A leucine on one helix of the target, an HTH cro/C1-type domain-containing protein, offers a hydrophobic foothold between an aspartate and an arginine. The site continues through a polar loop into the start of the next helix, and the binder is a nanobody (VHH). All structures and changes in binding described here come from computation, not experiment.

The target sequence is: MPTPQEKADFSERLKFSMSRAPEKMRGATDLALRFNLRYQGEPVSPQTAHKWLTARSIPTVDKLQTLADWFKVDQHWLHYGPSPSGNPQATPKPLARDEHYPASEETLELATKIEALSPHHRYLLEELVEQFYGSMKR

The starting nanobody is: QVQLQESGGGLVQPGGSLRLSCAASGSSIEIIFVGWYRQAPGKQREPVAISADEVRTAYAEPVKGRFTISRDNAQNKVYLQMNSLKPEDTAVYYCWLLLDDGPPPSWGQGTQVTVSS

This is the structural model for those sequences.
């Protein structure tokens, strides 16, 4: 089973490979769509591609081969990277945290409904919330 | 469970057109991706077209500009319009669906497309 660090390192190599590809991919749905156009096995869901991007899983060897061929990178590098050279460079700055405020009853009910959604619908909702919240910060 | 039935194949002359249809039946299940694969004799199965939703589509390079995938969510049907057909398009065409949180659907027998003079 891959360690959390192995998943994180894979996710970074995947994102690096995507950033250098000629295709513009804006998220997990685009990644899955284009992957499935090149993959001869069972198609993957946007949720599966999201797990790759968020360091929650590493693809199986046959899927890694498809990604490596697509992005024109070495499959072994994509899977395992080069020799480890990771030294943490910065100590995280401690931040004071306010007391947690309990969510309203309506907010808790909404959260329960969200947890009951299918993985795909939950992913879509998370994407929308992120986009709306981001636009409010401007 | 969802079952798939492909139809619309046949024999056509080069330059002709065919419209393939794929009907899905079963419980009410949201379709995430729809797509078409093809397999020519002696060759590996290859993707042809895929659609993520009403607007996001992608096509394999040999068919770009000639083939169009579409879907009718109300009728649970997927279509592949094939124009300007060439002999190298000769293959058995299979549809597939990726469903929300479910197993992949069963594959049908496919529909034969033959392009020859």
């Amino acid at each position: 089973m891959p360690t959390p660090q192995e998943k994180a390192d894979f996710s970074e190599r995947l994102k690096f490979s995507m950033s250098r590809a000629p295709e513009k991919m804006r998220g997990a749905t685009d990644l899955a769509l284009r992957f499935n156009l090149r993959y001869q096995g069972e198609p993957v869901s946007p949720q599966t591609a999201h797990k790759w991007l968020t360091a929650r899983s590493i693809p199986t060897v046959d899927k890694l081969q498809t990604l490596a061929d697509w992005f024109k990178v070495d499959q072994h590098w994509l899977h395992y990277g080069p020799s480890p050279s990771g030294n943490p460079q910065a100590t995280p700055k401690p931040l004071a945290r306010d007391e947690h405020y309990p969510a309203s009853e309506e907010t808790l009910e909404l959260a329960t409904k969200i947890e009951a959604l299918s993985p795909h619908h939950r992913y879509l909702l998370e994407e929308l919330v992120e986009q709306f919240y981001g636009s409010m910060k401007r | 469970q969802v079952q798939l039935q492909e139809s619309g194949g046949g024999l056509v002359q080069p330059g002709g057109s065919l419209r393939l249809s794929c009907a899905a039946s079963g419980s009410s299940i949201e379709i995430i991706f729809v797509g078409w694969y093809r397999q020519a004799p002696g060759k590996q199965r290859e993707p042809v077209a895929i659609s993520a939703d009403e607007v996001r589509t992608a096509y394999a390079e040999p068919v770009k500009g000639r083939f169009t995938i579409s879907r009718d969510n109300a009728q649970n049907k997927v279509y592949l319009q094939m124009n300007s057909l060439k002999p190298e398009d000769t293959a058995v065409y299979y549809c597939w669906l990726l469903l929300d949180d479910g197993p992949p659907p069963s594959w049908g027998q496919g529909t034969q497309v033959t392009v020859s003079s």

Numbering is sequential along each chain and follows no antibody scheme. Initially, that leucine, target L33, touches the binder's F33 (CDR1) and its I50 and A58 (CDR2). Binder R56 (CDR2) forms a salt bridge with target D30, and framework Y37 hydrogen-bonds to the backbone of the target loop at Y39 and G41. In CDR3, W96 and L98 rest against target P43 and S45, respectively. Each mutant is made from, and compared with, the incumbent, the best design so far.

A52->D/A58->L, both in CDR2, is predicted to improve binding greatly. A58 reaches only target L33, whereas leucine extends to R34 and L37 as well, plausibly covering more of the helix's nonpolar surface. D52, like the alanine before it, merely grazes the target. Elsewhere, binder R56 settles against target L33, and framework W107 gains a hydrogen bond to target E42. The contacts point to L58, although the mutations are not tested separately. This mutant becomes the incumbent.

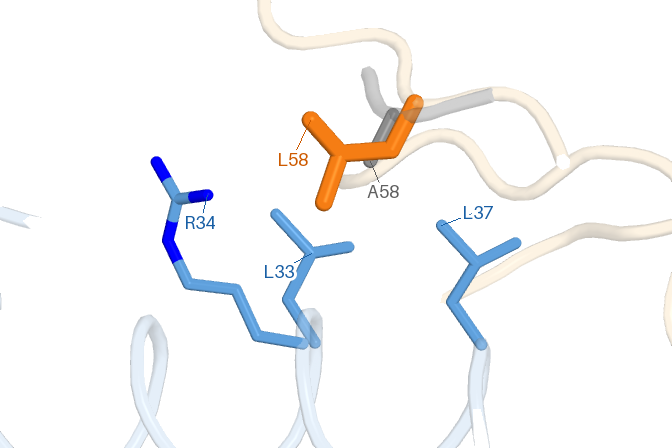
A58->L beside target L33, R34 and L37, with the old side chain gray, the new one orange and target residues blue. These views use one predicted model apiece and draw its polar contacts as dashes; some don't hold up in repeat predictions, and the text doesn't count them.

D52->S/L98->I scores far below the incumbent. Locally, little seems amiss: S52 lies against target L33, and I98 keeps the contact with S45. However, binder Y37 loses its hydrogen bonds to the loop backbone, and binder F33 parts from target A32. A small shift of the whole interface may be responsible.

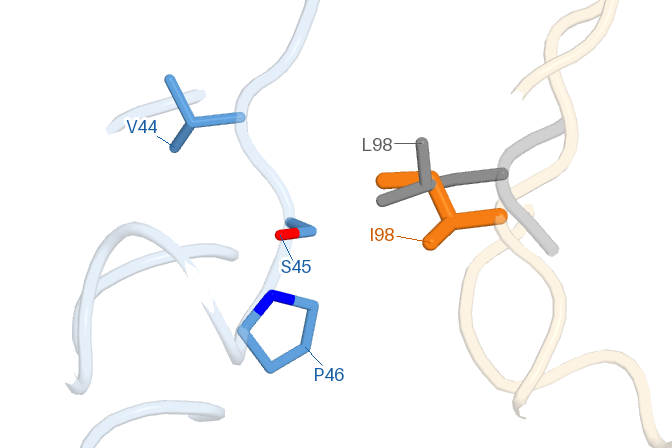
L98->I with target V44, S45 and P46.

R56->K/L58->V is expected to hurt badly, and the nanobody can no longer be placed reliably. Lysine retains the charge that pairs with target D30 but has fewer hydrogen-bonding groups than arginine. Valine is shorter than leucine and may fall short of target R34 and L37.

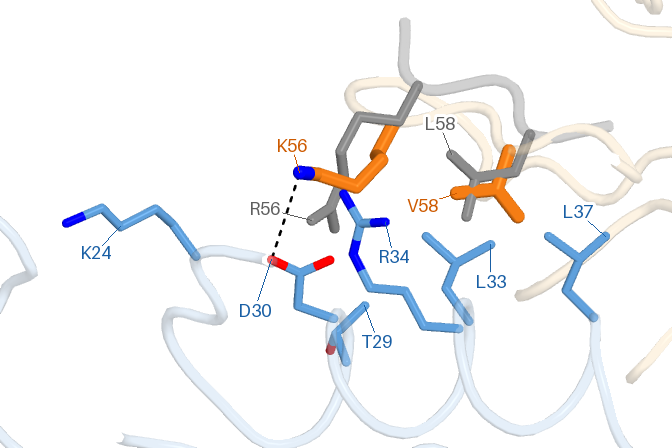
R56->K/L58->V with target K24, T29, D30, L33, R34 and L37.

For F33->N/R56->E, the predicted effect is strongly negative, with no dependable binding geometry. A small amide replaces the ring that spans target T29, A32, L33 and P46, while glutamate puts a negative charge where arginine pairs with target D30. Either could be enough.

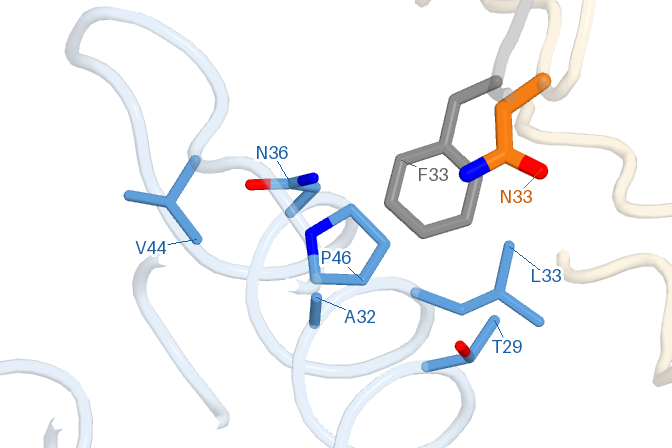
F33->N, laid onto the incumbent's pose, with target T29, A32, L33, N36, V44 and P46.

F33->Y/L58->V is predicted to impair binding severely and leaves the complex uncertain. Tyrosine keeps the ring but brings a hydroxyl into a largely nonpolar contact. V58 has now appeared twice with this result, which casts suspicion on it without clearing the tyrosine.

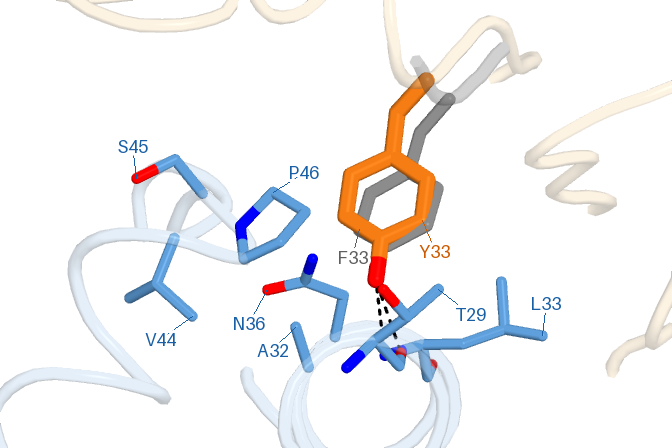
F33->Y with target T29, A32, L33, N36, V44, S45 and P46.

With I50->G/S51->M in CDR2, the design scores far lower and has no trustworthy orientation. Glycine removes the side chain that covers target L33 and L37 and may loosen the strand. Methionine adds bulk at a position that only skims target L33, so it is unlikely to compensate.

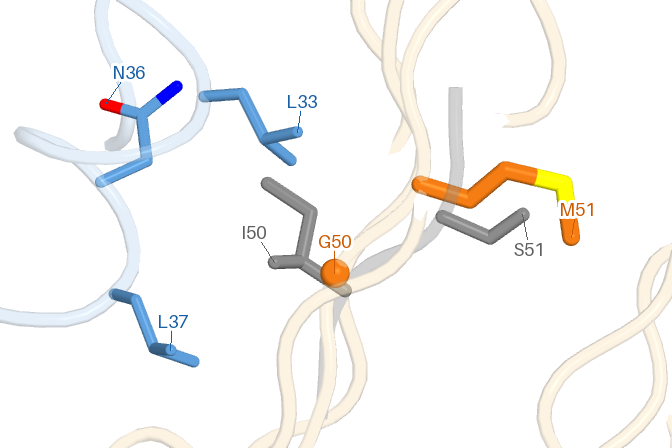
I50->G/S51->M with target L33, N36 and L37.

F33->D/L98->K is also expected to hurt greatly, and its placement is unresolved. Both mutations exchange a hydrophobic side chain for a charged one, the first against target L33 and P46, the second against S45. Burying those charges without partners would probably be costly.

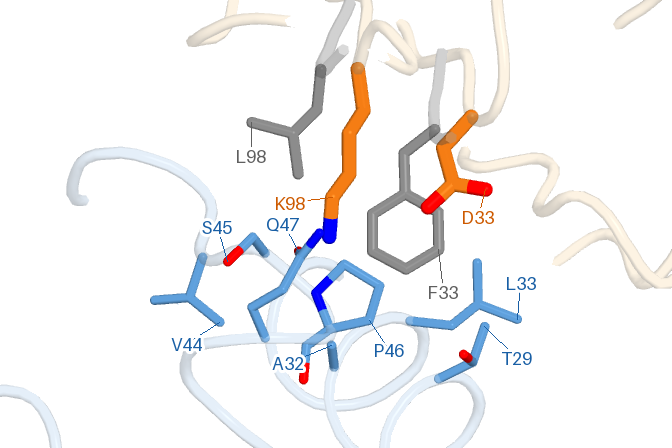
F33->D/L98->K, laid onto the incumbent's pose, with target T29, A32, L33, V44, S45, P46 and Q47.

The predicted effect of R56->K/L98->Q is large and negative. K56 preserves the salt bridge to target D30 and the contact with L33, but sits near the like charge of R34. Q98 only brushes target S45. Binder Y37 again loses its backbone hydrogen bonds, and binder P105 leaves target P43, suggesting that the salt bridge cannot make up for a looser hold on the loop.

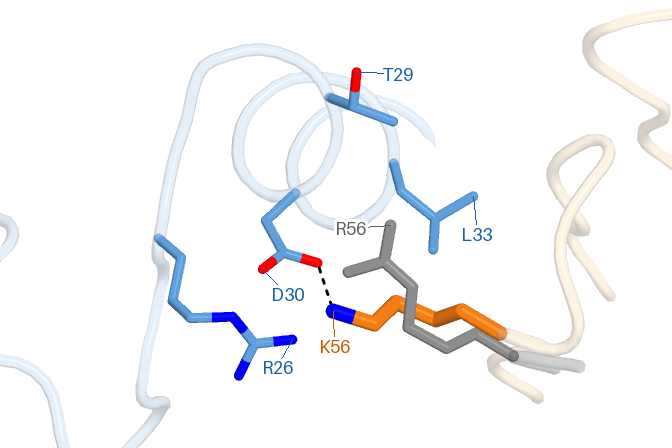
R56->K with target R26, T29, D30 and L33.

R56->I/D100->E falls far below the incumbent in the prediction, and no reliable complex emerges. Isoleucine cannot pair with target D30. In CDR3, glutamate lengthens a side chain that, in the incumbent, hydrogen-bonds to target Q47, so polar contacts at both ends of the site are at risk.

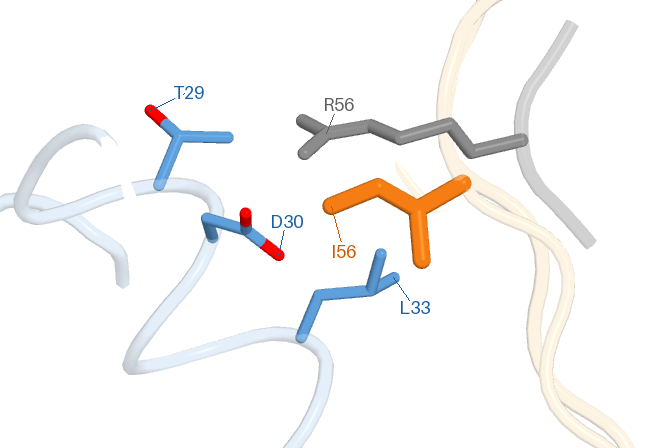
R56->I, laid onto the incumbent's pose, with target T29, D30 and L33.

F33->L/D52->E is predicted to impair binding markedly. The binder's new leucine touches target P46 but gives up T29, A32 and L33, while E52 remains peripheral. Binder I32 also leaves target P46, and binder Y37 loses its bonds to the loop. Hydrophobicity alone seems insufficient at binder position 33, where a broad ring can bridge two helices.

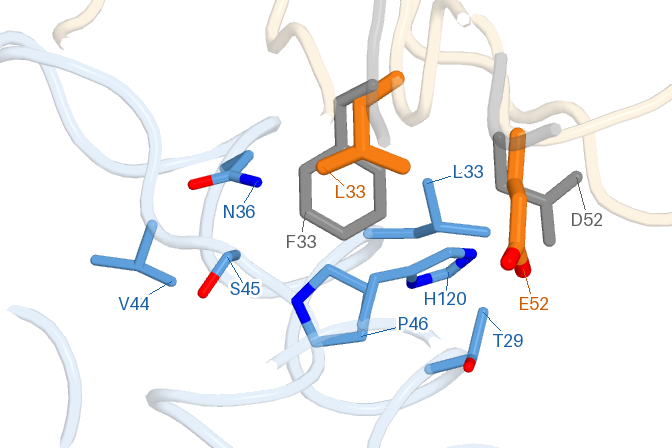
F33->L/D52->E, with the incumbent laid onto the new pose, beside target T29, L33, N36, V44, S45, P46 and H120.

L58->I/L98->F is expected to hurt substantially, leaving the binding mode undefined. Both positions stay hydrophobic, so shape is the likelier problem. Isoleucine, like valine, branches next to the backbone and may fit poorly against target L33, R34 and L37, while phenylalanine may crowd S45.

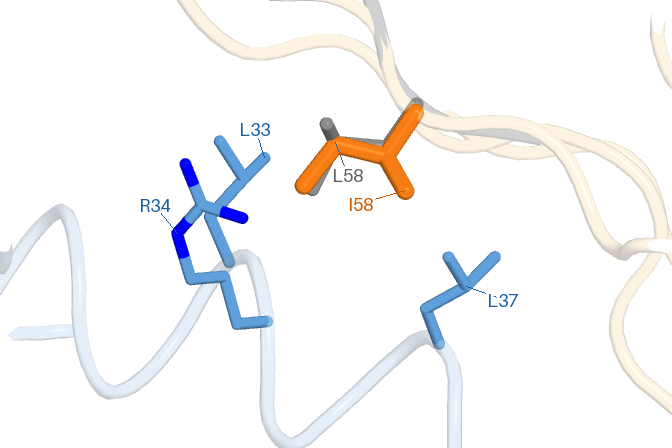
L58->I, laid onto the incumbent's pose, with target L33, R34 and L37.

D100->R/P103->D, both in CDR3, scores above the incumbent. The hydrogen bond from D100 to target Q47 gives way to a backbone-mediated one from R100. D103 lightly touches target S45 and T48, where proline has no steady contact, and binder Y37 adds contact with target P43 while keeping its hydrogen bonds. CDR3 may settle more comfortably, but these modest changes do not clearly explain the gain. Both mutations are carried forward.

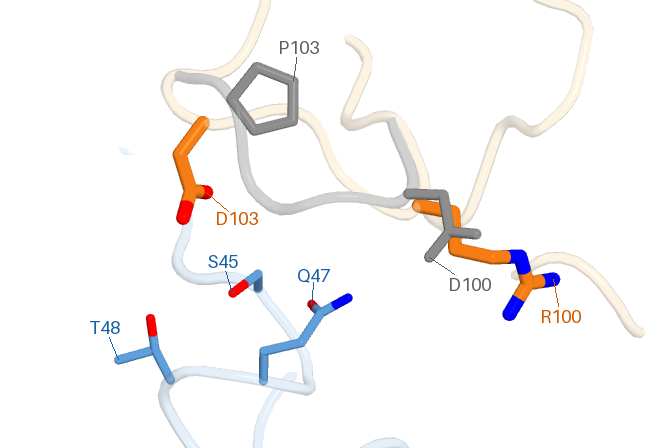
D100->R/P103->D with target S45, Q47 and T48.

F33->Y/I50->F scores far below this new incumbent. Y33 retains target T29 and L33 but loses A32 and P46, and F50 reaches the same leucines as isoleucine despite its extra bulk. Binder Y37 loses its bond to target Y39 and its contact with Q40. The larger side chains may push the nanobody out of register.

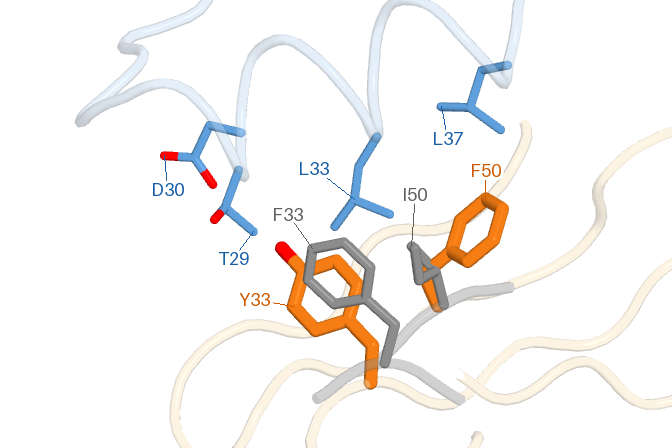
F33->Y/I50->F, with the incumbent laid onto the new pose, beside target T29, D30, L33 and L37.

F33->M/R56->I is predicted to impair binding, though less drastically. Flexible methionine keeps target A32, L33 and P46, missing only T29. I56 still rests on target L33 but forfeits the salt bridge to D30. Retaining most of the nonpolar contact may limit the damage.

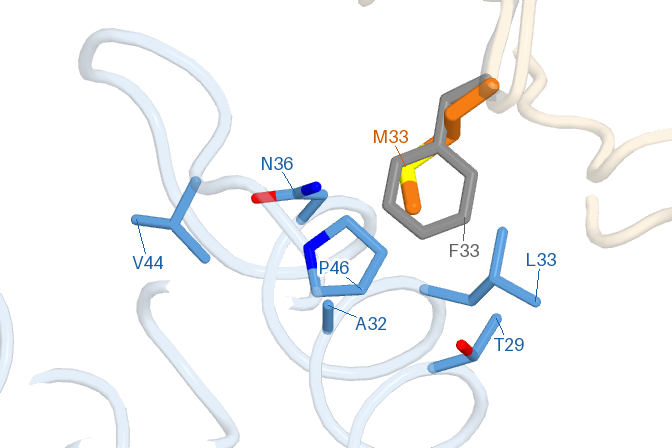
F33->M with target T29, A32, L33, N36, V44 and P46.

For I32->V/F33->S in CDR1, the predicted effect is strongly negative. V32 maintains the contact with target P46, whereas S33 makes no lasting contact, and binder R56 slips off target L33. New hydrogen bonds from binder D103 to target T48 and the S45 backbone apparently cannot offset the missing ring.

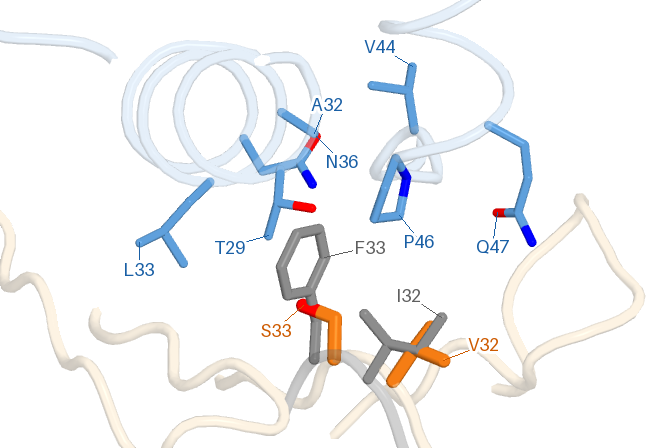
I32->V/F33->S with target T29, A32, L33, N36, V44, P46 and Q47.

F33->K/L98->I is expected to hurt severely and yields no credible placement. Lysine brings a charge to the patch around target A32, L33 and P46, and isoleucine alters the branching against S45. Both positions have featured in earlier setbacks, so the blame cannot be divided.

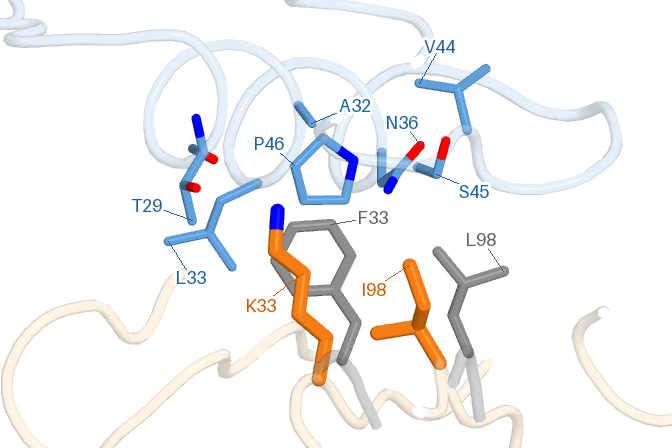
F33->K/L98->I, laid onto the incumbent's pose, with target T29, A32, L33, N36, V44, S45 and P46.

V55->G/P104->R is predicted to improve binding. In CDR3, P104 only grazes target E42, whereas arginine lies along it and forms a salt bridge, although binder W107 loses its hydrogen bond to that glutamate. Position 55 in CDR2 makes no steady contact before or after. The new charge pair is the likelier cause, though glycine could act through loop conformation. The mutant becomes the incumbent.

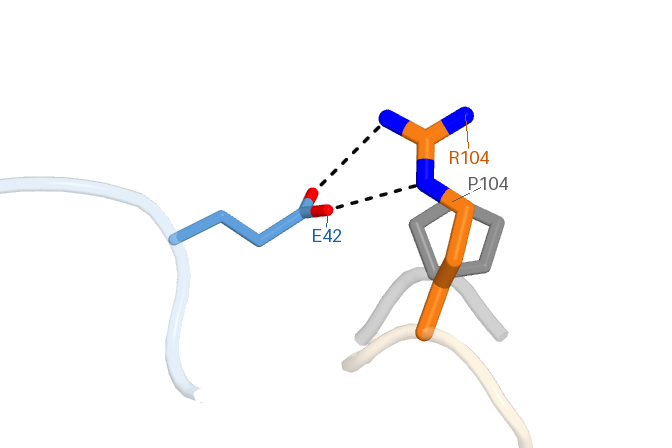
P104->R with target E42.

The best design overall therefore carries A52->D/V55->G/A58->L/D100->R/P103->D/P104->R. It is predicted to bind far better than the starting nanobody, with a confidently modelled interface.

Its sequence is: QVQLQESGGGLVQPGGSLRLSCAASGSSIEIIFVGWYRQAPGKQREPVAISDDEGRTLYAEPVKGRFTISRDNAQNKVYLQMNSLKPEDTAVYYCWLLLRDGDRPSWGQGTQVTVSS

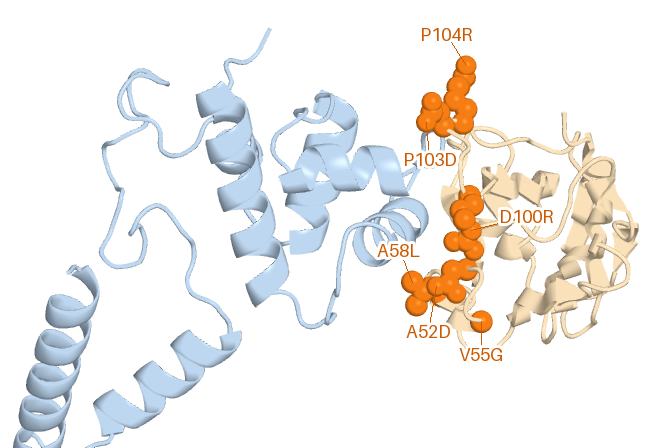
The final complex, with the target pale blue, the binder pale orange and side chains that differ from the start as orange spheres.

The predictions favor a closely fitted hydrophobic cover for target L33 and its neighbors: phenylalanine at binder position 33 reaching across to P46, isoleucine at 50, and leucine at 58 extending to R34 and L37. Around this core they favor arginine at binder positions 56 and 104, opposite target D30 and E42. Along the target loop, the preferred designs keep binder Y37 bonded to the backbone of Y39 and G41, W96 against P43, L98 against S45, and a hydrogen bond from position 100 to Q47.

Because the mutations come in pairs, these preferences are inferences. The predictions disfavor small, polar or charged replacements for binder F33, loss of the D30 salt bridge, and changes that pull binder Y37 off the loop. Even conservative substitutions, such as tyrosine at binder position 33, lysine at 56, or isoleucine at 58 or 98, appear only in mutants expected to bind much more weakly.